The target is the bacterial ribonuclease VapC: MILLDTNVLSALMRREADPVVVAWLDAQPPESIWTTAITVFEIRFGLEILAKGRKRKALEEAFASALAEDFDGRILAFDQAAADAAATIAARQREAGRTVEIRDVQIAGIAVARKATVTTRNTRHFAGTGITLIDPWAG

The starting nanobody, numbered sequentially along its chain, is: EVKLVESGGGLVQPGGSLRLSCAASGSISRFLTVGWYRQTPGKQRDLVADIVLEAYEQYGDSVKGRFTISRDNTKNTVYLQMNSLKPEDTAVYYCYGIDAFGREYWGQGTQVTVSS

Every structure and binding outcome here is computed, not measured.

Does A100L, in the binder's CDR3, sacrifice binding strength? Result: Yes, predicted strength drops. Neither the starting design nor this candidate settles into a credible pose, so contacts cannot explain the loss. The starting design remains the reference, the best design so far.

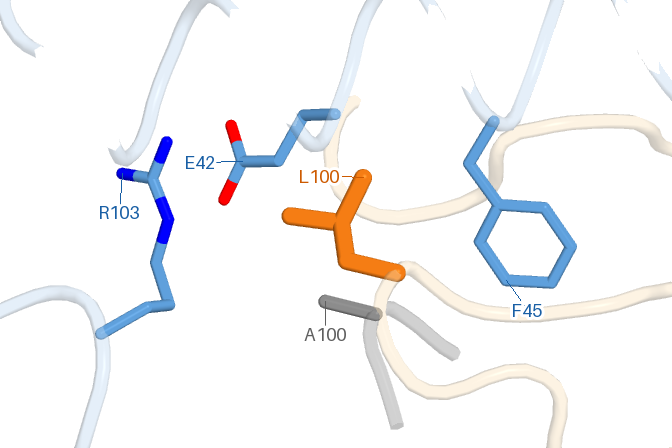
A100L near target E42, F45 and R103, with the old side chain gray, the new one orange and target residues blue. Dashes in these pictures mark polar contacts in a single prediction; the text follows the consensus of the predictions, so the two can differ.

Should L53A/Y56L, both in CDR2, be considered a downgrade? Result: Yes, a predicted downgrade. Both side chains shrink, but the pose stays uncertain and neither substitution can be singled out.

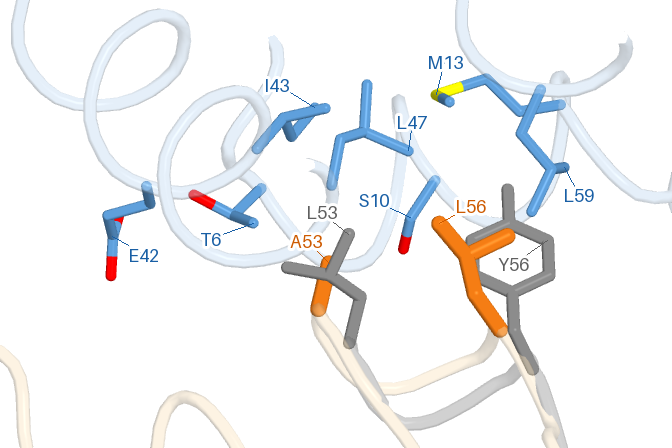
L53A/Y56L with target S10, M13, I43 and L59.

Does Y56P disrupt the binder's association with the target? Result: Yes, modelled association suffers. Proline removes the aromatic ring and constrains the backbone, though without a reliable pose we cannot say whether either matters.

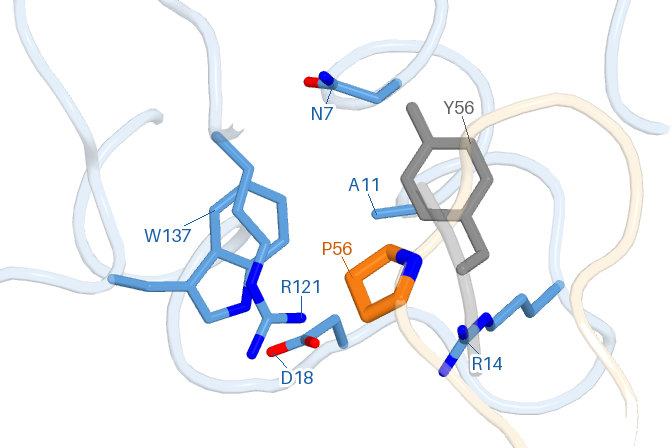
Y56P near target N7, A11 and R14, with the old binder laid onto the new pose.

Does Y56F cost binding strength? Result: No, predicted strength improves, and this candidate becomes the reference. A confident pose emerges, with F56 against target S10, M13, R14 and L59. Only a hydroxyl has gone, which suggests that this largely greasy patch welcomes a ring but accommodates a polar tip poorly.

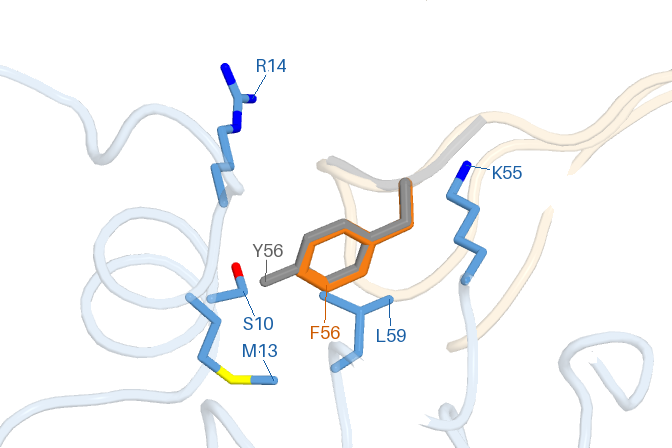
Y56F with target S10, M13, R14 and L59.

Is T33A, in CDR1, a step down from the reference? Result: No, it is a predicted upgrade and is carried forward. Threonine and alanine both rest against target I49, so the contacts do not explain the gain. A small nonpolar side chain may simply sit more easily beside isoleucine.

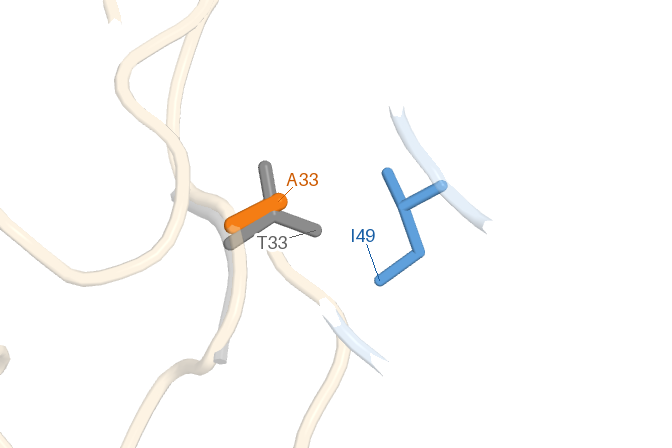
T33A beside target I49.

Does V52H, in CDR2, disrupt association? Result: Yes, computed association weakens. Valine lies against target G46 and L50, whereas histidine hydrogen-bonds to the G46 backbone and touches I49 and L50. Binder S29 gains a hydrogen bond to target N122 and binder L53 reaches target L47, but binder A33 loses target I49. The new bonds apparently do not pay for a larger, polar ring on a hydrophobic surface.

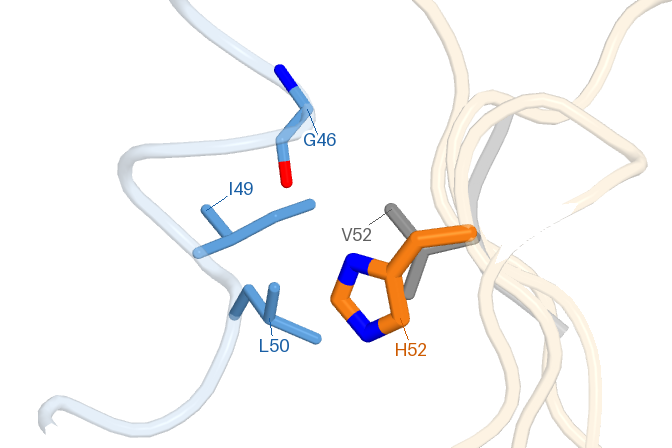
V52H with target G46, I49 and L50.

Does L32R, in CDR1, sacrifice binding strength? Result: Yes, predicted strength falls sharply. Leucine nestles against target E42 and F45, and with arginine the pose is no longer trustworthy. A positive charge might seem a natural partner for E42, but nonpolar packing probably matters more here.

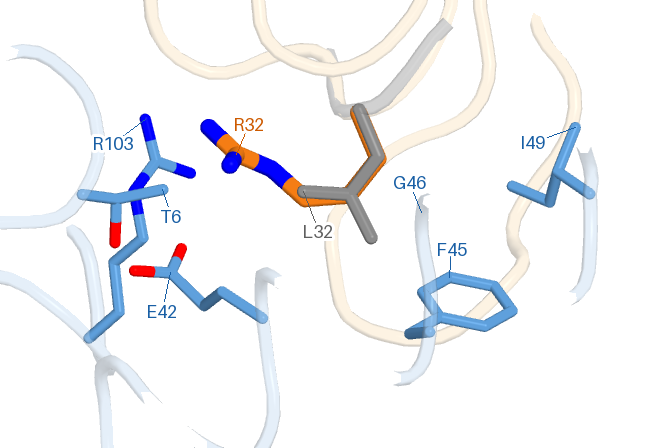
L32R with target E42, F45 and R103.

Should we count F56L/A100S as a downgrade? Result: Yes, a large predicted downgrade, with no dependable pose left. In the reference, F56 covers the patch around target M13 and L59, while A100 only grazes target F41, E42 and F45. Losing the ring is a plausible cause, but this pair alone cannot establish that.

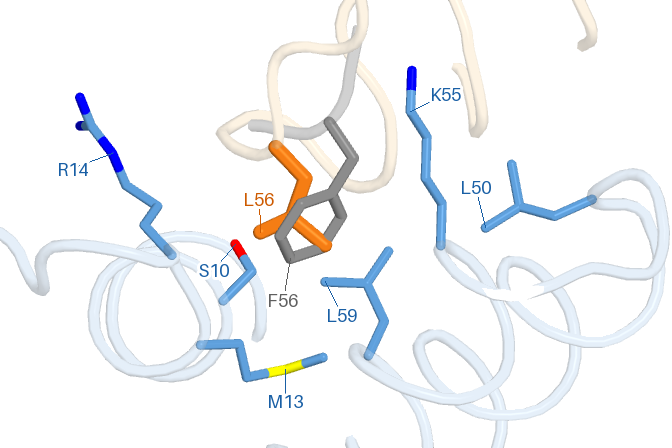
F56L with target M13, R14 and L59.

Does A55S, in CDR2, disturb association? Result: No, modelled association is essentially unaffected, and the reference keeps A55. Serine retains alanine's contacts with target S10 and R14 and adds hydrogen bonds to S10, including its backbone. Binder S29 also bonds to target N122. Such bonds may merely replace those the same groups make with water.

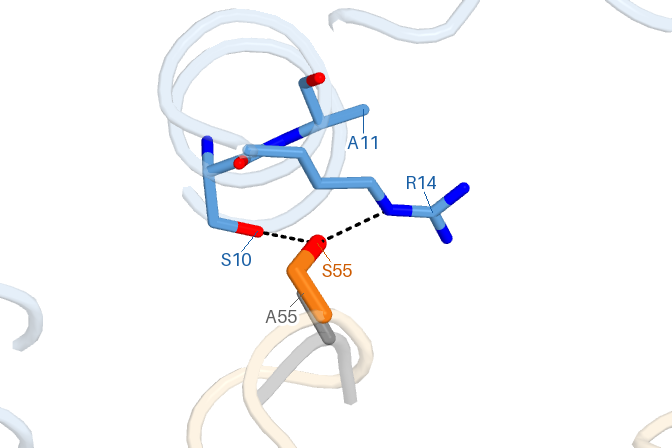
A55S with target S10, A11 and R14.

Does F56S give up binding strength? Result: Yes, a great deal of predicted strength is lost, along with the confident pose. Serine is small and polar, and presumably cannot cover target M13 and L59 as phenylalanine does.

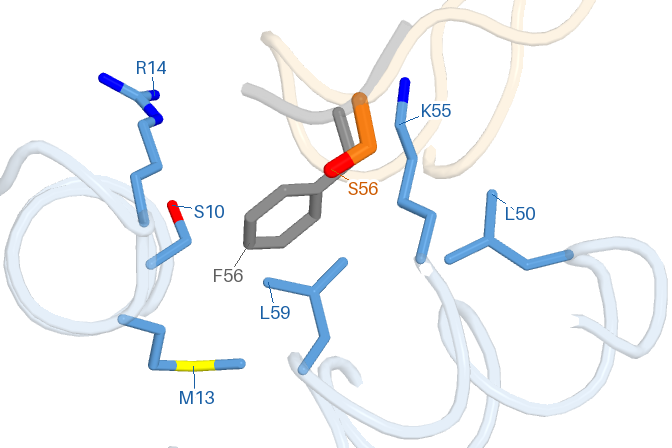
F56S with target M13, R14 and L59.

Is S29A/V52Y a downgrade from the reference? Result: Yes, a severe one in the prediction, and the pose becomes uncertain. In the reference, binder S29 in CDR1 just brushes target N122 and H125, while V52 sits against target G46 and L50. Crowding by tyrosine would agree with the histidine result, although S29A may contribute.

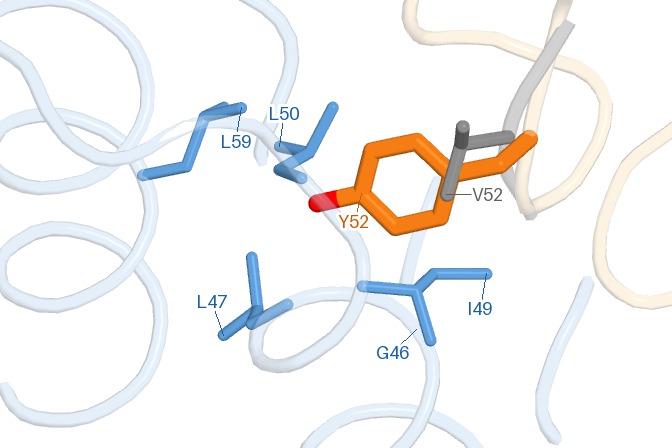
V52Y with target G46, I49 and L50.

Does L53H disrupt association? Result: Yes, predicted association is badly disrupted. Leucine lies against target I43 and G46, and its backbone hydrogen-bonds to target S10. Histidine keeps all of this, reaches target T6 and E42, and bonds to the backbones of E42 and I43, while binder A33 loses target I49. The added contacts do not explain so large a loss; burying a polar ring may be costly.

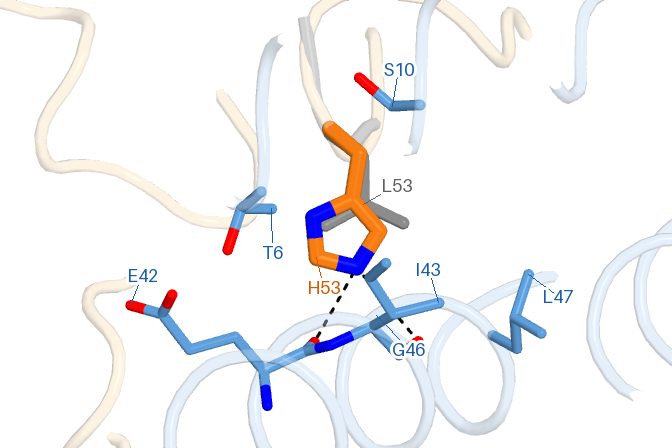
L53H with target T6, S10, E42, I43 and G46.

Does L32V sacrifice binding strength? Result: No, predicted strength is about preserved, and the reference stands. Valine meets target E42 and F45 just as leucine does. Elsewhere, binder S29, L53 and I98 pick up target N122, E42 and F45, respectively, without net benefit. Position 32 seems to tolerate a smaller aliphatic side chain.

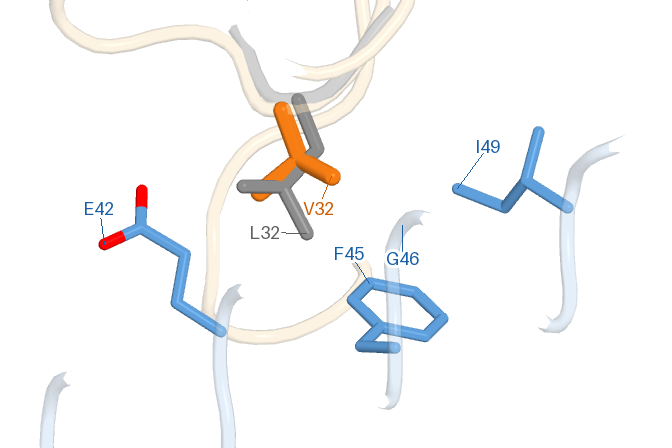
L32V with target E42 and F45.

Would L53I be a step backward? Result: Yes, a predicted downgrade. Isoleucine keeps the backbone bond to target S10 and the contact with I43 but loses G46, while the backbone of binder R30 gains a bond to target R103. Since leucine and isoleucine are isomers, shape probably matters here as well as hydrophobicity.

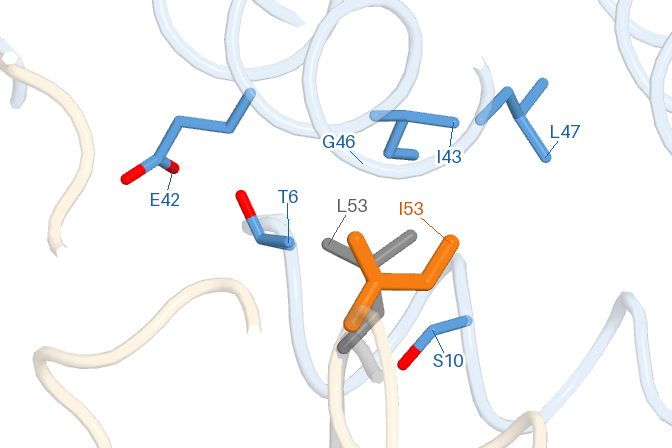
L53I with target S10, I43 and G46.

Does F56L by itself disrupt association? Result: Yes, modelled association weakens, though the pose holds. Leucine keeps target M13 and L59 and adds L50, but gives up S10 and R14, suggesting that the ring spans this patch better. The loss is milder than with F56L/A100S, so F56L accounts for only part of that outcome.

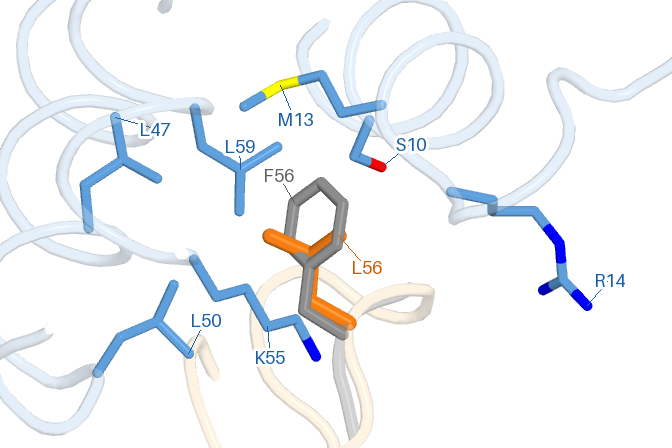
F56L with target S10, M13, R14, L50 and L59.

Does L32F/G102K cost binding strength? Result: Yes, predicted strength drops steeply, and no reliable pose remains. In the reference, L32 contacts target E42 and F45, and binder G102 in CDR3 only skims F45. Both substitutions add bulk near that target ring, so either could crowd it.

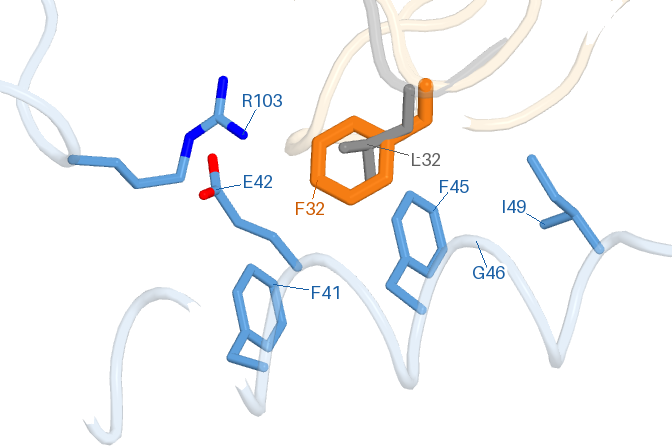
L32F with target E42, F45 and I49.

Should A55E/A100S be considered a downgrade? Result: No, it is a predicted upgrade and becomes the reference. E55 keeps alanine's contacts with target S10 and R14, adds A11 and forms a salt bridge with R14. S100 turns a glancing contact into packing and a hydrogen bond with target E42. Both suit their charged partners, but neither is tested alone, and the earlier failure of a pair containing A100S suggests that context matters.

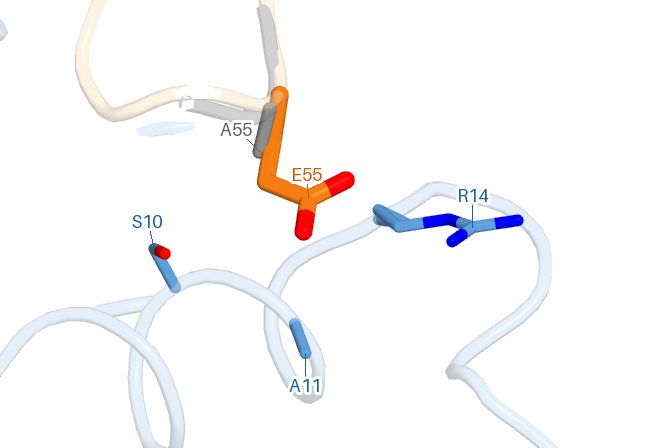
A55E with target S10, A11 and R14.

Does L32I/E57A disrupt association? Result: No, predicted association is promoted, and both substitutions are kept. I32 meets target E42 and F45 as leucine does, and A57 in CDR2 retains glutamate's backbone hydrogen bond to target K55, which needs no particular side chain. Binder I98 shifts from target I49 to F45. These modest changes do not clearly explain the gain or assign it to either substitution.

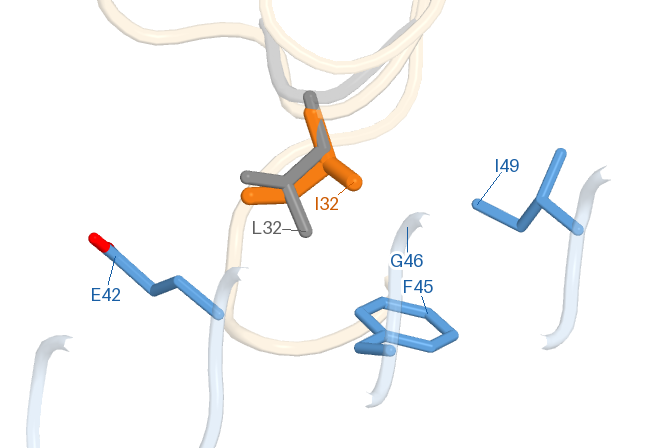
L32I with target E42, F45 and I49.

The best design, predicted to bind far better than the start and with a confident interface, carries L32I/T33A/A55E/Y56F/E57A/A100S: EVKLVESGGGLVQPGGSLRLSCAASGSISRFIAVGWYRQTPGKQRDLVADIVLEEFAQYGDSVKGRFTISRDNTKNTVYLQMNSLKPEDTAVYYCYGIDSFGREYWGQGTQVTVSS

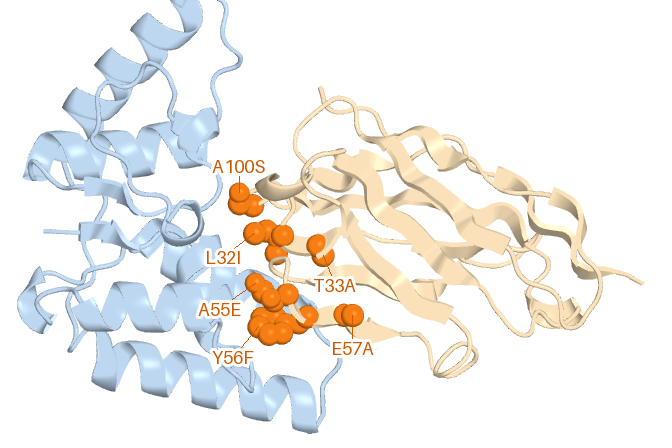
The final complex, with the target pale blue, the binder pale orange and side chains that differ from the start as orange spheres.

What, then, does this target want from a binder? The predictions favor a closely fitted nonpolar core, supplied mostly by CDR2. That means phenylalanine at binder position 56 against target M13, R14 and L59, leucine at 53 against target I43 and G46, and valine at 52 against target G46 and L50. In CDR1 they favor an aliphatic side chain at 32 beside target E42 and F45, and alanine at 33 beside target I49.

Around that core, the favored model pairs binder E55 with target R14 and binder S100 with target E42, substitutions supported only as a pair, and binder 57 bonds to target K55 through its backbone. Unchanged residues complete the modelled interface: binder R30 forms a salt bridge with target E101, binder S27 and S29 bond to target H125 and N122, binder Q58 bonds to the target backbone at I49 and A51, and binder I98 and F101 lie against target F45 and I102.

The predictions disfavor arginine at 32, histidine at 52 or 53, isoleucine at 53, and a smaller or hydroxyl-bearing side chain at 56. Large rings at 32 and 52 are also suspect. Extra hydrogen bonds are not expected to make up for a poorer nonpolar fit.